Side-chain requirements of a minibinder against a bacterial PABS domain-containing protein

Target sequence: MSHFFEILHTTDQWGDIHVMSDSDNYYLTFGGGGQQSGMQINQPDRLLFQYTQSMMLALLFCPNAKSALLLGLGAGSIAKSLLLFDDDIQVTAVELRKKVQEIAHQWFELPSTDRLTIEITDAFQFIKKTDQQSDILFVDLYLDSGIQDSIANKKFIRNCHKALNEQGILVLNLWDEGKGYLPFDLDFLEEEFTSQALTIVTDEGNIIVIIGKNYQADPHPRKLQSEAKKLGEKLKIPLQRLLNQLQVRI

Starting binder, 88 residues: MSEAFLALLEELRDILSEPLEEDGTPDGFEAAYARAFKLVRRNPDLSEEEKERAEAFLIAVGSSVDPAPDFASDMRRRLAEAFERAQR

Folding the sequences together gives this model.
């Protein structure tokens, strides 16, 4: 808790970048109080934070996914977990800051592999212009009120919908901005996707939203217990416990 | 300090020097710095005290990377000073 120390402070055109350590973990930070990403040094493929672990619940609803699009790379933890999930999956990760990609390779053990393509560009421009369609789409961007307003934008949501294959799954990492409720139009989202959203509130205060394109994900834990156990063991995270907390809407 | 520690310290100095002699760029140095840190962390022959001293050496040289015209000469000076302190 109290003894973070700085291993690296560097900069790019968008500002400061820090790699911090607490003896067991490395953390990637940008100088604010915002969402961290990180890696457990002795288990580099395991997701360190509950919010990223919770986002992987979405895989229970598309167990045969062979393509994933990830908006936001950070330390690369979700990308690494997806590569562990399936040996043949093709992952495209979109990251604005080339220095973040470099640090993910240098400090966070992000692999160079044919199964991972990294696009250095603005995520909102990428999703607007892309004709790529994926089985699952993760939105995991550095959260501040400006970024979350952009994620809540209706055009962005329509672009995400367009970028998914039929019955594909969208996963959003959101937060309540300290308000005690989610300032996000879930009715619009559900109307656009023609299904009900599932949500989980994490210990860090994130609100993870999972929704299927023309496909209703069924959150009943009893039906998914065996699959959550298998996936949780493979990814080394407590998916059975997290599944029990997944609900239709907040 | 053990013979393993002194040998590692010289290896770390050489790793950090190479990019400064070649192109003198912050990006080259940052890559070398990350490699050097991994060598310390993964070394099976060092005591915890020796690992802490090696990490302190690396941090003294490379924890703040500022792109400036005199970057390479500044880093070479930091490296020499930190190396002398780490040997005492």
């Amino acid at each position: 808790m109290s003894h973070f120390f700085e291993i690296l402070h560097t900069t790019d055109q968008w500002g400061d970048i820090h790699v911090m350590s607490d003896s067991d973990n490395y953390y990637l930070t940008f100088g604010g109080g915002g969402q961290q990403s990180g890696m457990q040094i002795n288990q580099p493929d395991r997701l360190l934070f509950q919010y990223t672990q919770s986002m992987m619940l979405a895989l229970l609803f598309c167990p045969n996914a062979k393509s994933a699009l990830l908006l936001g790379l950070g330390a690369g933890s979700i990308a690494k977990s997806l590569l562990l999930f399936d040996d043949d999956i093709q992952v495209t990760a979109v990251e604005l800051r080339k220095k973040v990609q470099e640090i993910a390779h240098q400090w966070f053990e992000l692999p160079s592999t044919d199964r991972l393509t990294i696009e250095i560009t603005d995520a909102f421009q990428f999703i607007k212009k892309t004709d790529q369609q994926s089985d699952i789409l993760f939105v995991d961007l550095y959260l501040d009120s400006g970024i979350q307003d952009s994620i809540a934008n209706k055009k962005f949501i329509r672009n995400c919908h367009k970028a998914l294959n039929e019955q594909g799954i969208l996963v959003l990492n959101l937060w309540d901005e300290g308000k005690g409720y989610l300032p996000f139009d879930l009715d619009f989202l559900e109307e656009e996707f023609t299904s009900q959203a599932l949500t989980i509130v994490t210990d860090e205060g994130n609100i993870i939203v999972i929704i299927g394109k023309n496909y209703q994900a069924d959150p009943h834990p009893r039906k998914l217990q065996s699959e959550a156990k298998k996936l949780g063991e493979k990814l080394k995270i407590p998916l059975q416990r997290l599944l029990n907390q997944l609900q239709v809407r907040i | 300090m053990s013979e393993a520690f002194l040998a590692l310290l010289e290896e770390l100095r050489d790793i950090l020097s190479e990019p400064l002699e070649e192109d003198g760029t912050p990006d080259g140095f940052e890559a070398a710095y990350a490699r050097a840190f991994k060598l310390v962390r993964r070394n099976p022959d060092l005591s915890e005290e020796e690992k802490e001293r090696a990490e302190a050496f690396l941090i003294a040289v490379g924890s703040s990377v500022d792109p400036a015209p005199d970057f390479a000469s500044d880093m070479r000076r930091r490296l020499a000073e930190a190396f002398e302190r780490a040997q005492r």

The site combined target strands (F5 to T11, and Y26), a helical face (K99, E102, Q106 and W107) and the loop residues I41 and E109. The starting binder laid its second helix across both strand and helix, while the loop after its third helix paired with the backbone of target H9. Nothing was measured in the laboratory: every structure was modelled, and every effect was judged by computation. Each design was made from the current lead, initially the starting binder, and compared with it. Edits always refer to binder residues.

Design 1. D66F changed the binder's loop and E84P its fourth helix, both at residues without steady target contact. When they were applied, predicted binding fell sharply. Neither new residue engaged the target, and the pose shifted. Proline may have disrupted the helix, although the two effects could not be separated.

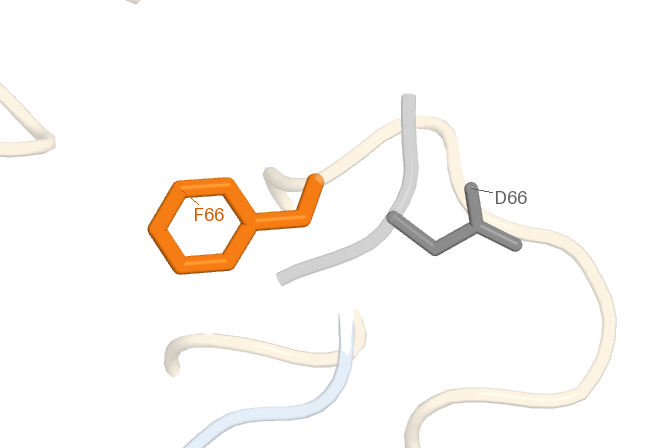
D66F, with the old binder laid onto the new pose and the old side chain in gray, the new in orange and no target residue (otherwise blue) near enough to draw. Dashes in these pictures mark polar contacts in a single prediction; the description keeps to bonds found in a majority of the models.

Design 2. E11R altered a first-helix residue with no stable contact, and V65T a loop residue whose backbone bonded to that of target H9. With this pair, the modelled association seemed to deteriorate. T65 kept the backbone bond and added a hydrogen bond to target T10, while R11 made no lasting contact. These contacts did not explain the decline.

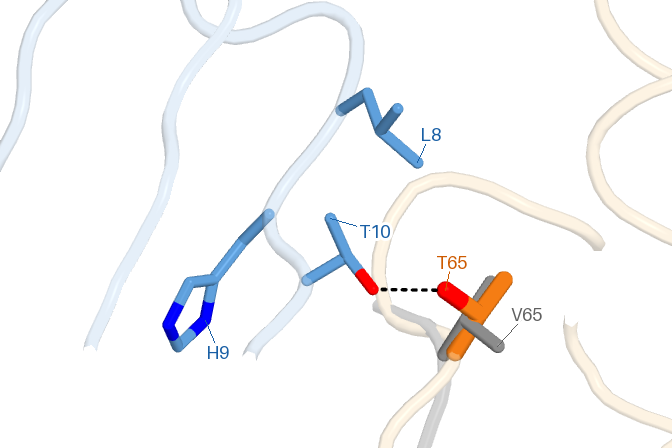
V65T beside target L8, H9 and T10.

Design 3. K38Q replaced a second-helix lysine that donated a hydrogen bond to the backbone of target Q106. The predicted change in binding was a decrease. Q38 only grazed Q106, suggesting that the shorter, neutral side chain was a poor substitute for lysine's reach and charge.

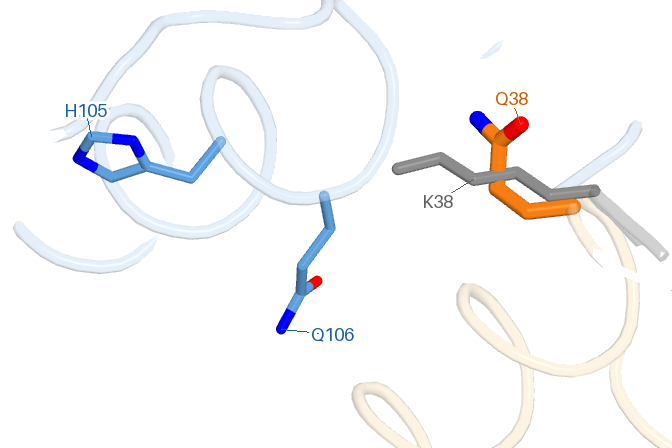
K38Q near target H105 and Q106.

Design 4. F5L reduced a hydrophobic residue in the binder's first helix that had no regular contact with the target. The change left predicted affinity about the same, and the lead stood. L5 also stayed clear of the interface, which probably explained the tolerance.

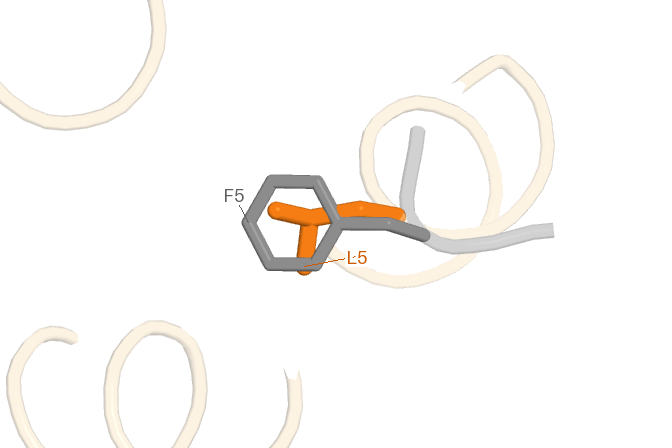
F5L, with no target residue close enough to show.

Design 5. R42D reversed a second-helix charge that formed a salt bridge with target E109, and S63G removed a loop side chain where the backbone paired with target H9. Afterwards, the binder was predicted to hold the target more tightly, and both edits were carried forward. D42 made no steady contact, but binder K38 now bridged to E109, and G63 kept the backbone bond. Glycine may have eased the loop's fit, though neither edit was tested alone.

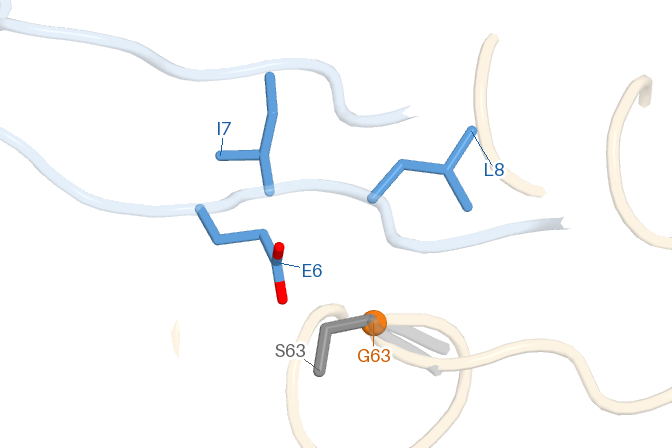
S63G alongside target E6, I7 and L8.

Design 6. V65S put a small polar residue at the loop position that bonded to the backbone of target H9. Once it was applied, computed binding dropped steeply. S65 scarcely reached H9, and binder E30 stopped packing against target T10. Valine's branched side chain favors an extended backbone, so serine plausibly loosened the pairing with the strand.

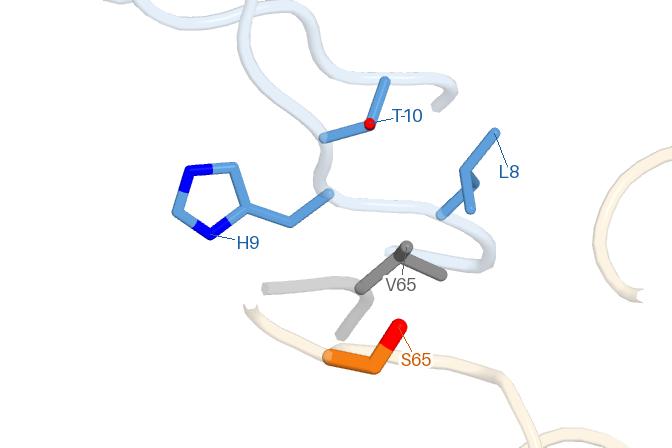
V65S next to target L8, H9 and T10.

Design 7. G62E added an acidic side chain to the third helix, where glycine lightly brushed target I7 and L8. With it, the predicted association deteriorated severely. The model could not place the binder reliably, probably because this close approach to the strand left no room for glutamate.

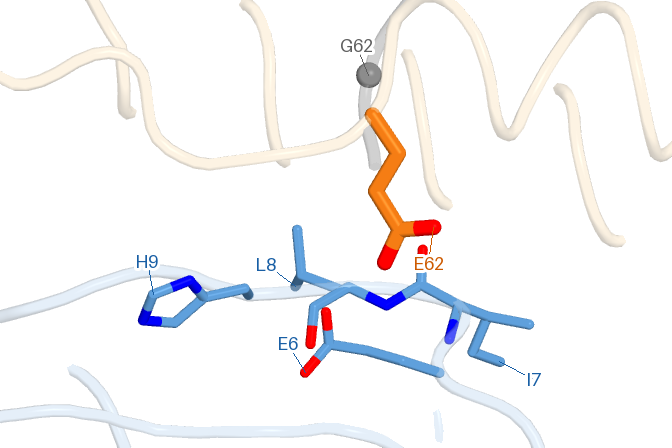
G62E laid onto the earlier pose, with target E6, I7, L8 and H9.

Design 8. S64E and D66F changed two loop residues, of which S64 skimmed target H9 and D66 had no consistent contact. The computed change in binding was an increase, and this design became the current lead. F66 packed against target H9, T10 and T11, while binder V65 gained packing on L8 and a backbone hydrogen bond to T10. E64 lay near the like-charged target E6. The aromatic ring may have seated the loop along the strand, but its share was not isolated, and it had made no such contacts when paired with E84P.

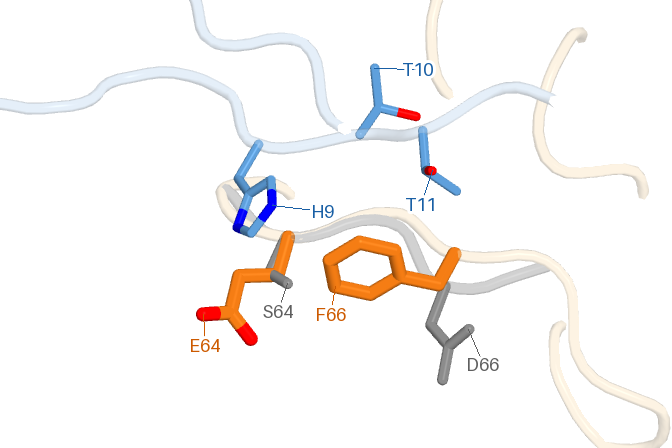
D66F and S64E, with target H9, T10 and T11.

Design 9. V65T and F66E made the loop more polar where V65 lay against target L8 and bonded to H9 and T10, and F66 covered H9 to T11. Together they greatly decreased predicted affinity. T65 kept the backbone bonds and added a hydrogen bond to T10 but lost the L8 packing, and E66 hardly met T11. Binder E30 also lost its packing on T10 and neared the acidic target E102. Lost packing along the strand was a likely cause.

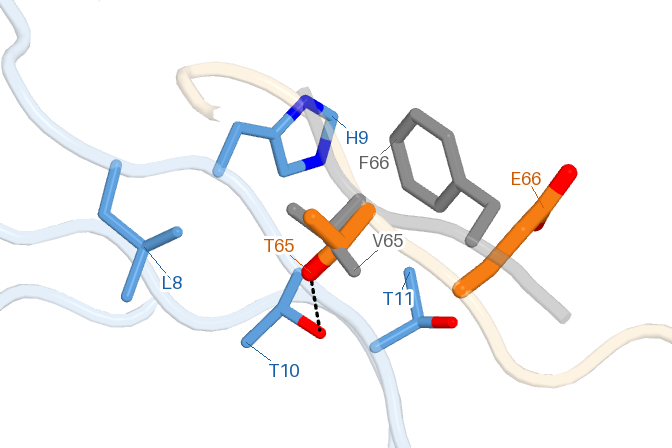
V65T and F66E against target L8, H9, T10 and T11.

Design 10. D27W replaced a second-helix aspartate that bridged to target K99 near E102, and G63K replaced the loop glycine paired with target H9. After these edits, the binder was expected to hold on far more loosely. No dependable pose emerged. Either the lost salt bridge or the added bulk could have been responsible.

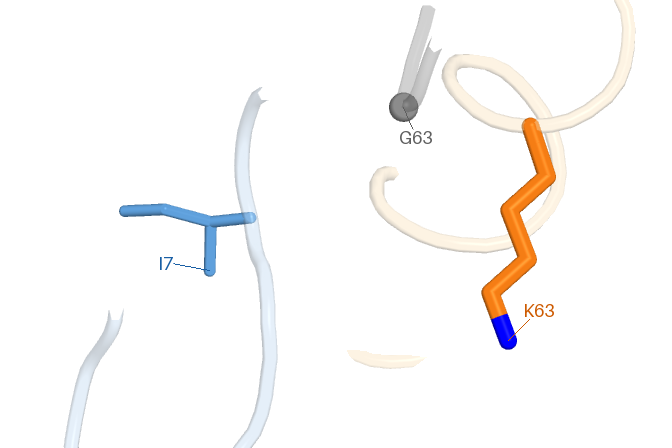
G63K near target I7.

Design 11. Y33I removed a second-helix tyrosine that bonded to the backbone of target I7 and packed on L8 and W107, while V65Q replaced the loop valine lying along L8, H9 and T10. When both were applied, predicted binding fell heavily. The model settled on no credible arrangement, perhaps because helix and loop had both lost their grip on the strand.

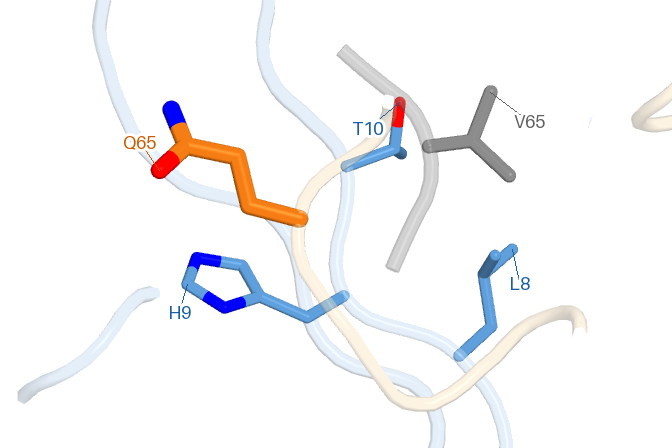
V65Q laid onto the earlier pose, beside target L8, H9 and T10.

Design 12. Y33F deleted the hydroxyl from the tyrosine bonded to target I7, and E64D shortened the loop glutamate near target E6. With these conservative edits, the modelled association seemed much weaker. The binder's placement became uncertain. Phenylalanine retained a ring but could not make the side-chain hydrogen bond, a plausible cause, although E64D may have contributed.

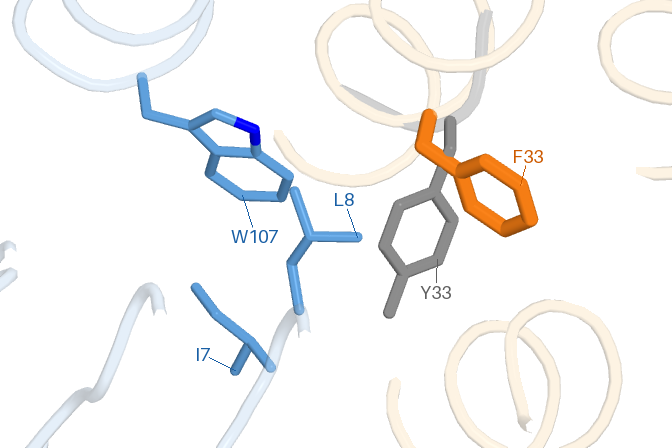
Y33F laid onto the earlier pose, among target I7, L8 and W107.

Design 13. E30L replaced a second-helix glutamate that packed on and hydrogen-bonded to target T10 and formed a salt bridge with K99. The predicted change in binding was a gain, and the edit joined the current lead. L30 packed against target L8 and K99. Nonpolar contact with leucine and the lysine's hydrocarbon stem apparently outweighed the polar bonds given up, especially as binder D27 still paired with K99.

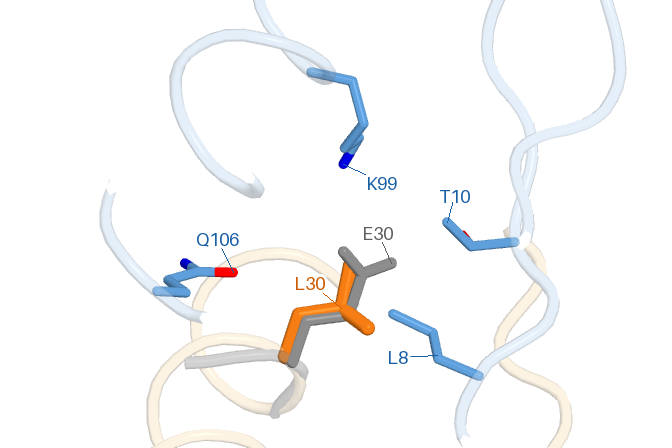
E30L amid target L8, T10, K99 and Q106.

Design 14. A31N introduced an amide in the second helix, where alanine only just reached target Q106. The change did not appreciably alter computed affinity and was not retained. N31 formed a hydrogen bond to Q106, which may simply have replaced bonds to water.

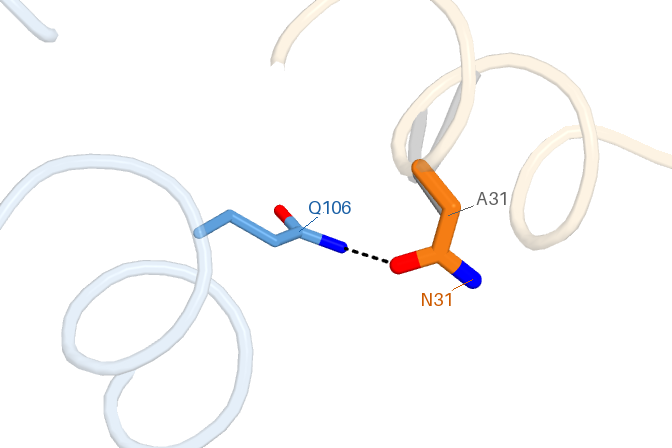
A31N next to target Q106.

Design 15. L30V shortened the residue resting on target L8 and K99, and A34Q enlarged a second-helix alanine packed against Q106 and W107. Afterwards, the binder's predicted hold was much looser. No trustworthy pose was found. Valine may have fallen short of its partners, or glutamine may have crowded the target helix.

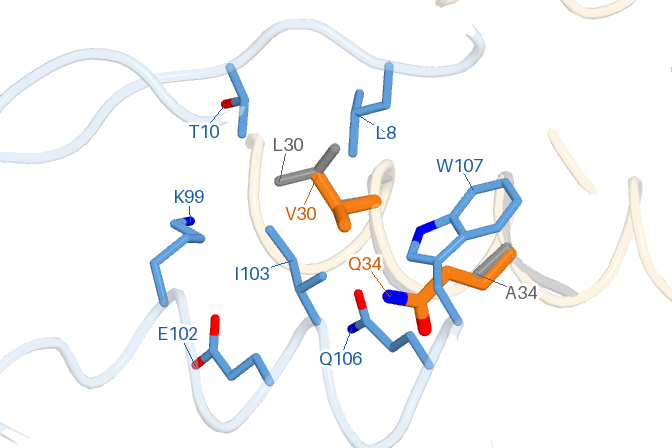
L30V and A34Q laid onto the earlier pose, with target L8, T10, K99, E102, I103, Q106 and W107.

Design 16. V65T and F66H changed the loop pair that lay along target L8 to T11. When they were applied, predicted binding stayed roughly flat, and the lead was unchanged. T65 kept its backbone bonds without packing on L8, while H66 packed on H9 and T10 and hydrogen-bonded to T11. Binder E64 gained packing and a hydrogen bond with H9, but K38 lost its bridge to E109. The contrast with design 9 suggested that a ring at position 66 mattered, although that design also lacked L30.

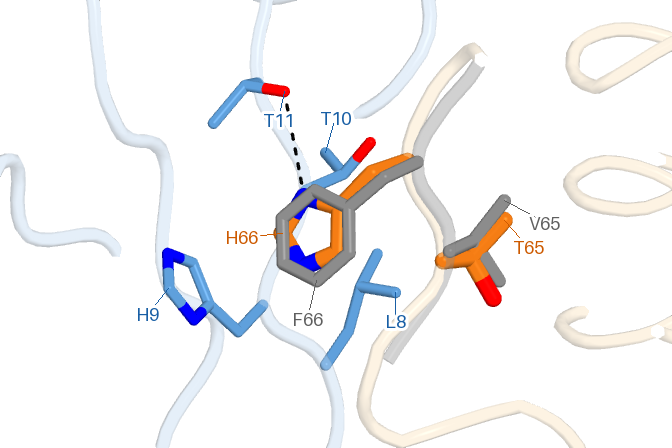
V65T and F66H along target L8, H9, T10 and T11.

Design 17. D27N neutralized the aspartate that paired with target K99 and sat near E102. With this edit, the predicted association deteriorated sharply, and the model offered no reliable pose. Since asparagine is nearly the same size, the charge was probably what counted, with attraction to K99 outweighing repulsion from E102.

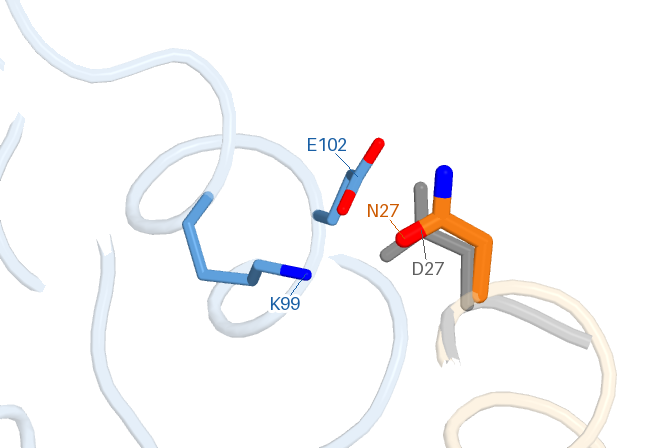
D27N laid onto the earlier pose, near target K99 and E102.

Design 18. Y33L replaced the tyrosine that bonded to the backbone of target I7 and packed on I7, L8 and W107. The change greatly reduced predicted affinity. L33 touched only W107. Binder L30 gained contact with T10, and the backbone bond to H9 passed from G63 to E64, suggesting that the loop had slipped. Together with designs 11 and 12, this implied that hydrophobic bulk could not replace tyrosine's hydroxyl-bearing ring.

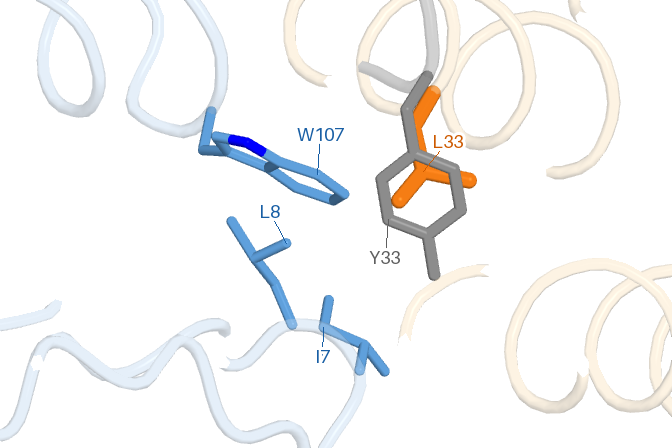
Y33L with target I7, L8 and W107.

The best design overall was design 13, which carried E30L, R42D, S63G, S64E and D66F. Its interface was modelled with confidence, and it was predicted to bind far better than the starting binder.

Final sequence: MSEAFLALLEELRDILSEPLEEDGTPDGFLAAYARAFKLVRDNPDLSEEEKERAEAFLIAVGGEVFPAPDFASDMRRRLAEAFERAQR

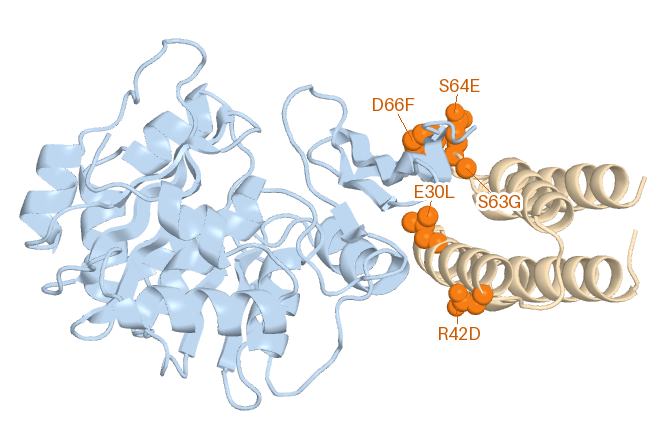
The final complex, with the target in pale blue, the binder in pale orange and the side chains that differ from the start as orange spheres.

The predictions favored a binder whose second helix spanned the target's strand and helix. This called for tyrosine at position 33, bonded to the I7 backbone and packed on L8 and W107, an acid at 27 for K99, and leucine at 30 against L8 and K99. Lysine was preferred to glutamine at 38 and, with binder R41, paired with target E109 in the final model. Binder A34 lay against Q106 and W107, F37 against I7 and W107, and I59 against target F5, although none was varied alone.

Along the strand, the predictions favored glycine at 62, a branched residue at 65 (valine, or threonine alongside H66) and a ring at 66 over H9 to T11. Glycine at 63 and glutamate at 64 belonged to the best loop but were never isolated. The changes to avoid were neutralizing D27, replacing Y33, putting glutamate at 62 or serine at 65, and, less certainly, enlarging 34 or 63 or placing an acid at 66. Added hydrogen bonds brought no predicted gain in themselves, whereas closer packing along the strand accompanied two of the three improvements.